Interface mutations in a minibinder against a Coniophora puteana protein

A phenylalanine on the target, touched by side chains from two different binder helices, marks the site examined here. The target is a reverse transcriptase zinc-binding domain-containing protein from Coniophora puteana, possibly a single domain of it, and the binder is an 86-residue miniprotein. All structures are predicted, and every statement about binding is computed from them rather than measured.

Target sequence: MKLIQSFPRRKTAVLTQLRTRRLPLNQHLHRIGKRDDPHCEHCPDLDETVRHYLFSCPRWGRARQALMFSLGRDAFTESHLLNDPNGIKEVMKFVDQTGRFRSTFGSVRRTLYSGT

Starting binder sequence: MDLSIEEVIERLEKLFEDPDSIKRLRKILVYIKREYSDEAEEILPHYLEVLDDLSGKKKSSRALLESIVDTLLMFMRFIEEEEKNQ

This is the structural model for those sequences.
């Protein structure tokens, strides 16, 4: 919980949804009745799961390589990506770099303030 | 099979030079999972499931296989670097 308090509200929501498998990927959207099928639009023979998004889909290959260069071998352990402070930081960059959820969450890189 | 890290890397780099890339990649994955399961316990079983799904279909995505190969190459090169420093 302490780590979550150091992030903007949008990053906290993305992290919580990622860790609970409720991120609005096509498998989740299909499970909750928001979409007719669970398949990845780029890999139509496969479901768009969290693991597919993070580790398999070639559409996100550049962002994935950046994640893996930053974390080295730790990028290959899902629990490190979701529970370690450095892993979480890099996964949030991955999410922002893919832009997959920009219409849902906006940018996860920063929060702008209106001065008052 | 009993391969060095360098031989695994070479087989991954040359995966697409011969036919039946899914079958050959699967054999390499089984080997990597056997030798390095503690280091990549979630990813390697996931990739095996993907390959099993693809081998049951009439088509394969070259881009998907390349993505898996690129990820495995990064993994193996991190292991190679670590062993050279020990």
């Amino acid at each position: 919980m302490k780590l979550i308090q150091s992030f903007p509200r949008r990053k906290t929501a993305v992290l919580t949804q990622l860790r609970t498998r409720r991120l609005p990927l096509n498998q989740h959207l299909h499970r909750i009745g928001k979409r007719d099928d669970p398949h990845c639009e780029h890999c139509p023979d496969l479901d768009e799961t969290v693991r597919h998004y993070l580790f398999s889909c070639p559409r996100w290959g550049r962002a994935r390589q950046a994640l893996m260069f930053s974390l080295g071998r730790d990028a290959f352990t899902e629990s490190h990506l979701l529970n370690d402070p450095n892993g979480i930081k890099e996964v949030m960059k991955f999410v922002d770099q893919t832009g997959r959820f920009r219409s849902t969450f906006g940018s996860v890189r920063r929060t702008l303030y209106s001065g008052t | 099979m009993d391969l060095s890290i360098e031989e695994v890397i070479e087989r991954l780099e040359k995966l697409f030079e011969d036919p039946d890339s899914i079958k050959r990649l699967r054999k390499i994955l089984v080997y990597i999972k056997r030798e390095y399961s503690d280091e990549a316990e979630e990813i390697l079983p996931h990739y095996l499931e993907v390959l099993d799904d693809l081998s049951g279909k009439k088509k394969s995505s070259r881009a998907l296989l390349e993505s898996i190969v690129d990820t495995l190459l990064m993994f193996m090169r991190f292991i190679e670097e670590e062993e050279k420093n020990q």

That phenylalanine is target F76. With target F55, M68 and F69 it forms a hydrophobic surface, bordered by R51, R64, R73 and E78 and by loop residues L46 and P58. The binder meets the site mainly through helices 3 and 4. Each mutant is built on, and compared with, the reference: the best design so far, initially the starting sequence.

The first mutant combines Y47Q and F78R. Binder Y47, in helix 3, rests on target F55 and hydrogen-bonds to its backbone, while binder F78, in helix 4, lies against target M68, G72, R73 and F76. The mutant is far less likely to bind, by the model. It cannot be placed reliably on the target, so its contacts are unknown. Trading two aromatic rings for polar chains probably removes much of the hydrophobic packing, though their shares cannot be separated.

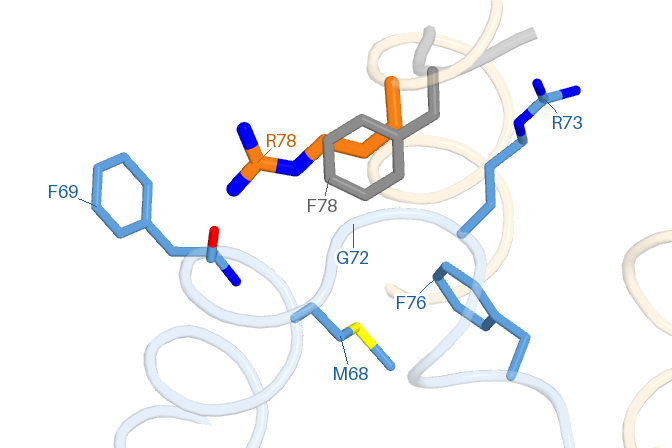
F78R beside target M68, G72, R73 and F76, with the old side chain gray, the new one orange and target residues blue. Dashes in these pictures mark polar contacts in a single prediction; the text follows the consensus of the predictions, so the two can differ.

H46N is paired with F75W. In helix 3, binder H46 touches target R51 and hydrogen-bonds to S56; in helix 4, binder F75 contacts target F76. The modelled interface deteriorates. Both new side chains keep their packing partners, but the bond to target S56 disappears. Asparagine may be too short to make it, although the bulkier tryptophan could also contribute.

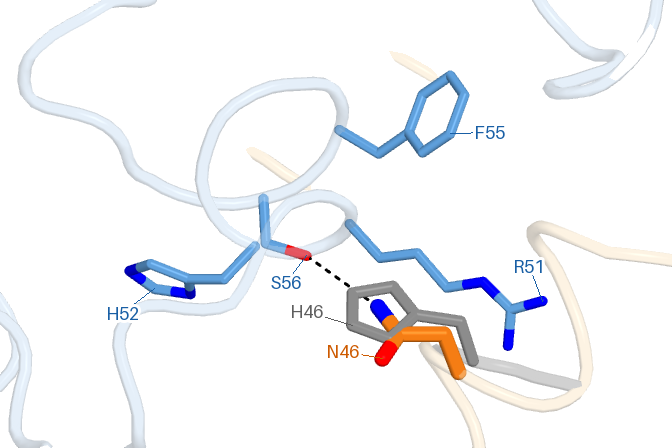
H46N with target R51, H52, F55 and S56.

L64F alters a helix 4 leucine that sits against target L46 and S56. The mutation is predicted to be deleterious. Phenylalanine touches the same residues, so the contacts do not explain the loss. A flat, rigid ring may fit here less well than branched leucine.

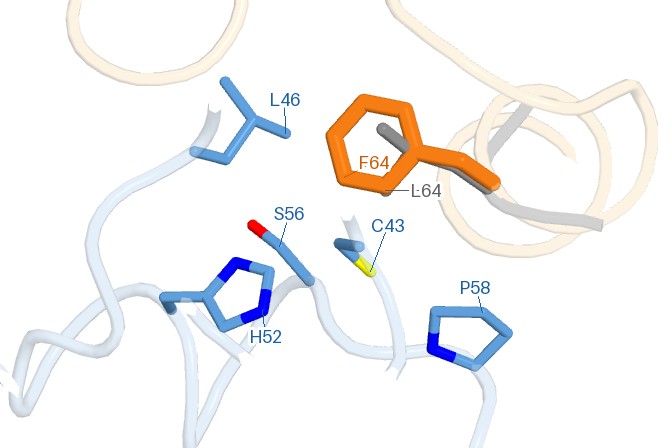
L64F with target C43, L46, S56 and P58.

I43D replaces the helix 3 isoleucine that bridges target F55 and F76. This mutant underperforms by a wide margin in silico. Aspartate leaves both rings and hydrogen-bonds to target T77, while binder H46 now touches target F55 and binder K57 touches target D45. These gains apparently cannot offset placing a charge where a hydrocarbon covered two aromatic rings.

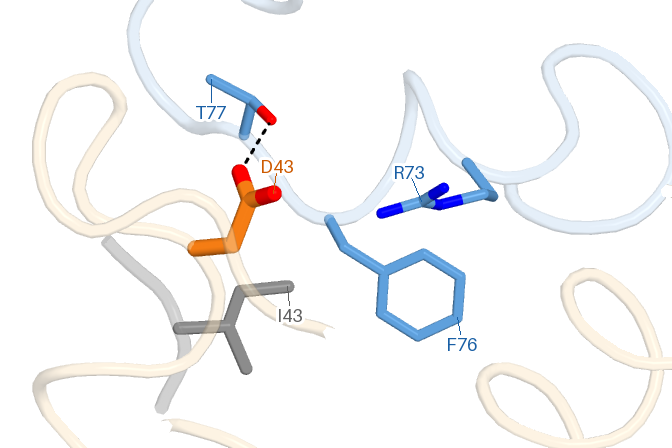
I43D near target R73, F76 and T77, with the old binder laid onto the new pose.

L64K and I79F are introduced together in helix 4. Binder L64 contacts target L46 and S56, whereas binder I79 only grazes target R73. The pair is predicted to be strongly deleterious, and no dependable complex emerges. A charged lysine plausibly suits the neighbouring target leucine poorly, but an effect of I79F cannot be excluded.

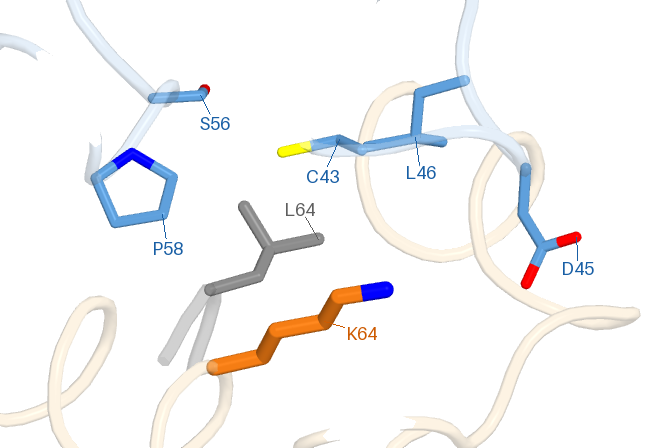
L64K near target D45, L46, S56 and P58, with the mutant laid onto the earlier design's pose.

Another mutant carries E42P and L64H. Binder E42, in helix 3, touches target E78 and hydrogen-bonds to its backbone; binder L64 lies on target L46 and S56. The modelled interface deteriorates sharply. Proline stays against target E78 without the hydrogen bond, and histidine contacts target C43, L46 and P58 but not S56. The missing bond, the altered packing or both could be responsible.

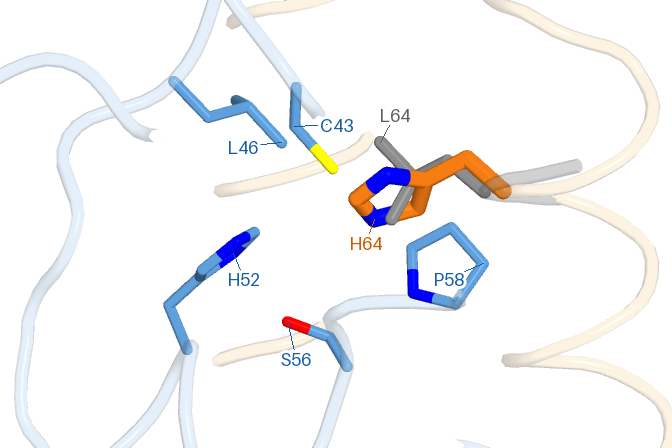
L64H with target C43, L46, S56 and P58.

Y47L is combined with S67E. Binder Y47 engages both the ring and the backbone of target F55. Binder S67, in helix 4, touches target P58 and hydrogen-bonds to R64 and the backbone of S56. By the model, binding becomes much less likely, and the binder's position is left uncertain. Leucine lacks the tyrosine hydroxyl, and glutamate may be too long for the serine's space despite the nearby target arginine. Neither mutation is isolated.

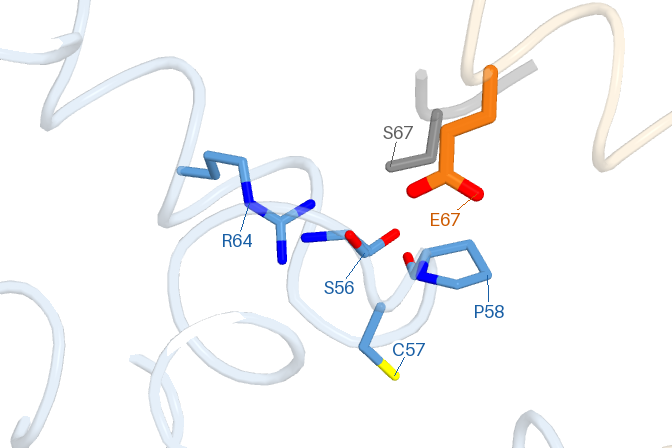
S67E near target S56, C57, P58 and R64, with the mutant laid onto the earlier design's pose.

H46Q, on its own, changes the binder histidine that contacts target R51 and bonds to S56. In silico, it underperforms severely, with no trustworthy placement from which to read contacts. Since the asparagine-containing mutant also falls short, an amide seems a poor substitute for the histidine ring, which may combine a flat packing face with a well-aimed hydrogen bond.

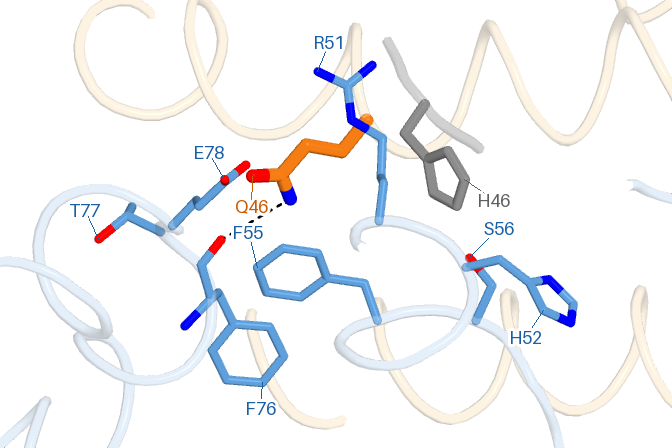
H46Q with target R51, H52, F55 and S56.

A40S lies in the loop before helix 3, where the binder's alanine only brushes target F76. The modelled interface improves. Binder S40 makes a backbone hydrogen bond to target T77, binder E41 gains a salt bridge with target R73, and binder E42 forms a backbone-to-backbone bond with target F76. With so much of the gain in the main chain and neighbouring residues, serine probably favors a loop conformation that fits the target more closely. A40S is carried forward in the new reference.

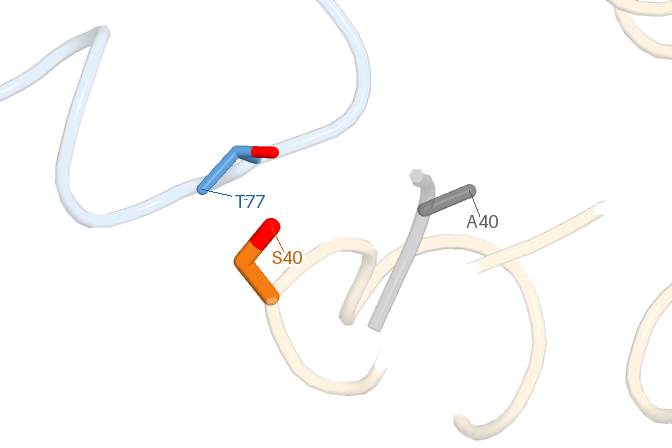
A40S beside target T77, with the old binder laid onto the new pose.

A63R and F75H are then made in helix 4. Binder A63 touches target P58, and binder F75 now touches target R73 as well as F76. This mutant outperforms the reference in silico. Arginine remains on target P58, and histidine keeps F76 but not R73. Arginine's long stem may cover the proline better, or the smaller ring may fit more easily, but the contacts do not settle which mutation helps. Both join A40S in the reference.

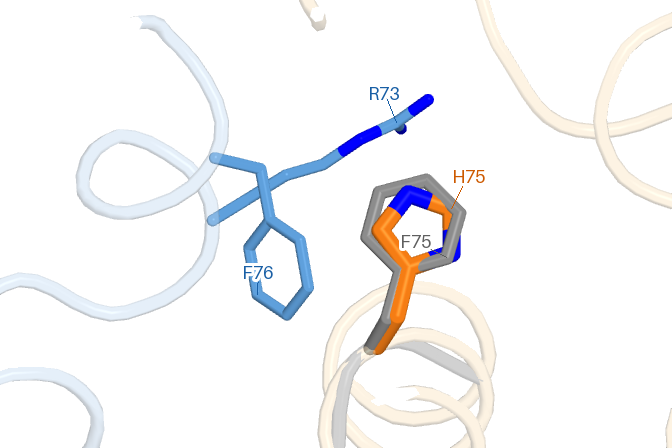
F75H with target R73 and F76.

D70E lengthens a helix 4 aspartate that scarcely reaches target Q65. The mutation is predicted to be neutral. Glutamate hydrogen-bonds to Q65, but a bond at the rim of an interface competes with water and may add little. The reference keeps D70.

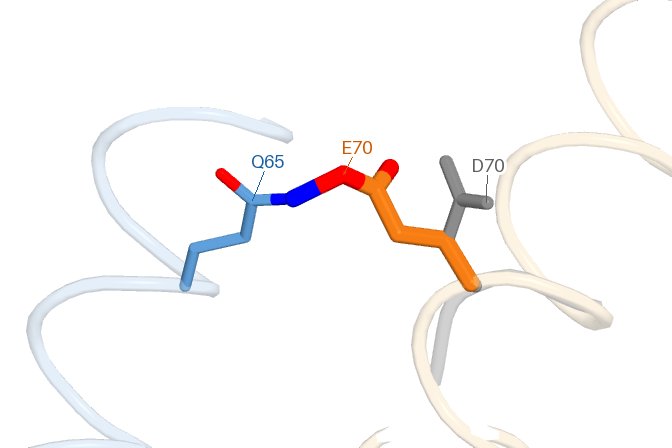
D70E beside target Q65.

L64H is next made alone, replacing the binder leucine on target L46 and S56. The mutant is much less likely to bind, by the model. Histidine leaves both residues for target C43 and P58, and the backbone bond from binder S40 to target T77 is lost. Together with the phenylalanine mutant, this suggests that the position prefers an aliphatic shape, and that polarity adds to the cost of a ring.

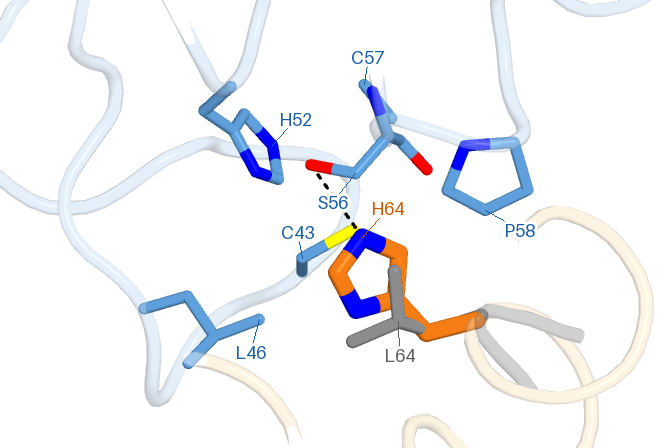
L64H with target C43, L46, S56 and P58.

T71Q and M74L alter successive turns of helix 4. Binder T71 rests on target M68 and F76, and binder M74 spans target Q65, M68 and F69. A large deterioration of the modelled interface follows. Glutamine bonds to the backbone of target F55 and touches R64 and M68 but loses F76; leucine keeps target M68 and F69 but loses Q65. The new bond may not repay the lost packing, and either mutation could dominate.

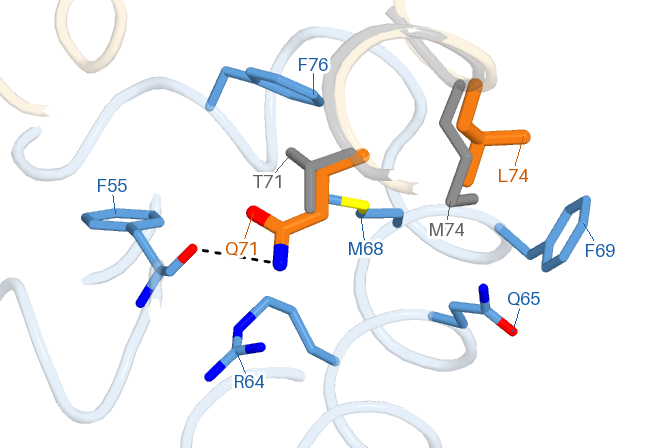
T71Q and M74L with target F55, R64, Q65, M68, F69 and F76.

F78R is paired with I79L. Binder F78 covers target M68, G72, R73 and F76, and binder I79 now leans on target R73. The combination underperforms in silico. Arginine retains only target G72, and leucine hardly meets R73. Binder H75 gains contact with target R73, but that residue loses its backbone bond from binder Y36 and its salt bridge with binder E82. Loss of the ring and a positive charge beside target R73 are plausible causes, though I79L may share in the effect.

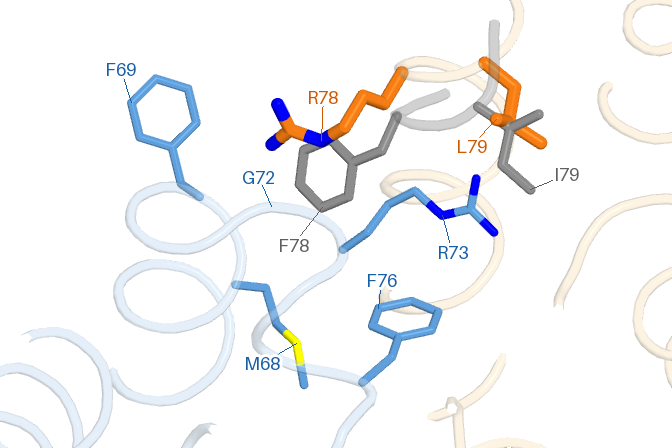
F78R and I79L with target M68, G72, R73 and F76.

L64H is combined with the reversion H75F. In the reference, binder L64 contacts target L46 and S56, and binder H75 contacts target F76. The predicted effect is strongly deleterious. The binder shifts, leaving H64 on target P58 alone and F75 still on target F76. Binder Y36 and E39 form new contacts, while the S40 bond to target T77 and the E41 salt bridge to target R73 vanish. Because L64H alone causes a large loss, this says little about the reversion.

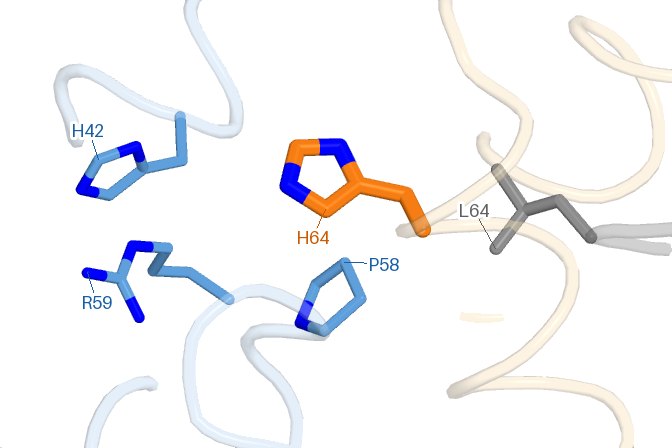
L64H near target H42, P58 and R59, with the old binder laid onto the new pose.

L64H also appears with T71N, changing the binder residues that lie on target L46 and S56 and on target M68 and F76, respectively. The modelled interface deteriorates greatly. Here histidine keeps target L46 and S56, adds P58 and hydrogen-bonds to S56. Asparagine bonds to the backbone of target F55 and keeps M68 but loses F76. Binder L54 gains a contact, while Y36, E41 and R63 each lose one. Even with its partners retained, histidine seems a poor replacement for leucine, although T71N may add to the loss.

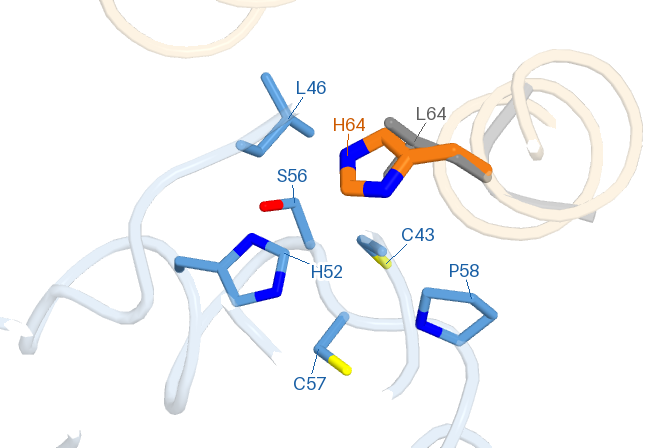
L64H with target C43, L46, S56 and P58.

E42P and T71N are combined. Binder E42 hydrogen-bonds to the backbones of target F76 and E78, and binder T71 touches target M68 and F76. The model makes this mutant less likely to bind. Proline, which has no backbone NH, makes neither bond and only skims target R51 and E78. Asparagine again trades target F76 for the F55 backbone. Binder Y36, S40 and E41 also lose polar contacts, suggesting a displaced loop, though neither mutation can be singled out.

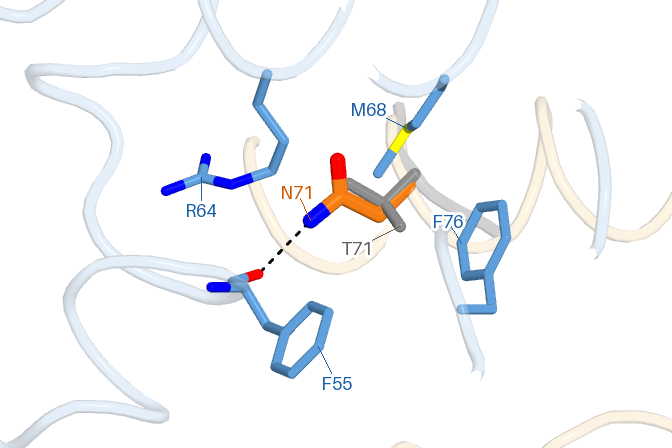
T71N with target F55, R64, M68 and F76.

E83K reverses the charge of a helix 4 residue that has no persistent contact with the target. The modelled interface is essentially unchanged in quality. Lysine is likewise out of contact, which probably explains the tolerance. Elsewhere, binder K59 touches target D45 and binder Y36 loses its backbone bond to target R73. The mutation is not retained.

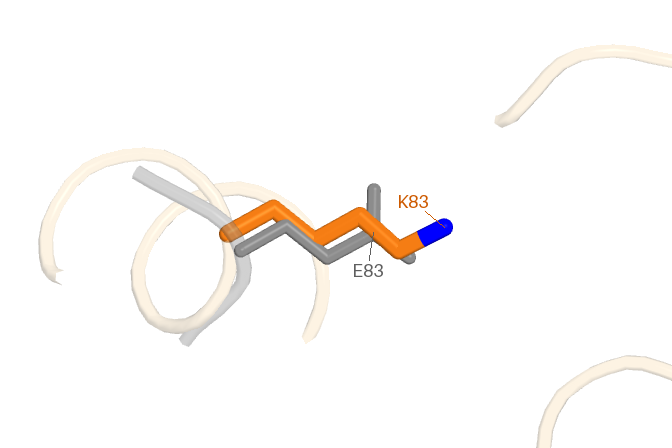
E83K, with no target residue close enough to be drawn.

The best design overall carries A40S, A63R and F75H. It outperforms the starting binder in silico, and its interface is predicted with confidence.

Final binder sequence: MDLSIEEVIERLEKLFEDPDSIKRLRKILVYIKREYSDESEEILPHYLEVLDDLSGKKKSSRRLLESIVDTLLMHMRFIEEEEKNQ

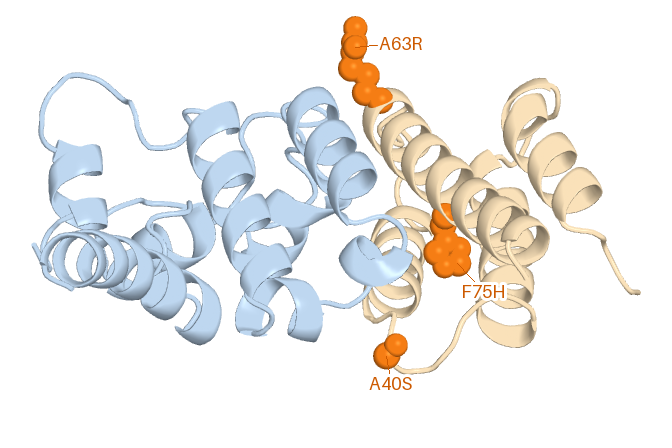
The final complex, with the target pale blue, the binder pale orange and side chains that differ from the start as orange spheres.

The predictions favor a binder that keeps the target's hydrophobic surface covered. Single mutations support an aliphatic isoleucine at binder position 43 against target F55 and F76, leucine at 64 against target L46 and S56, and histidine at 46 beside target R51 and S56. Paired mutations suggest, less directly, keeping aromatic Y47 and F78, small hydroxyl-bearing S67 and T71, and flexible M74. Serine at binder position 40 is favored, apparently by helping residues 40 to 42 bond with target R73, F76 and T77. Binder R63 and H75 are favored as a pair, while positions 70 and 83 tolerate the substitutions tried.

The predictions disfavor a charge at binder position 43, a ring at 64 and glutamine at 46. Lysine at 64, proline at 42, amides at 71 and arginine at 78 occur only in underperforming double mutants and warrant caution. On this target, a new side-chain hydrogen bond is not expected to make up for lost hydrophobic packing.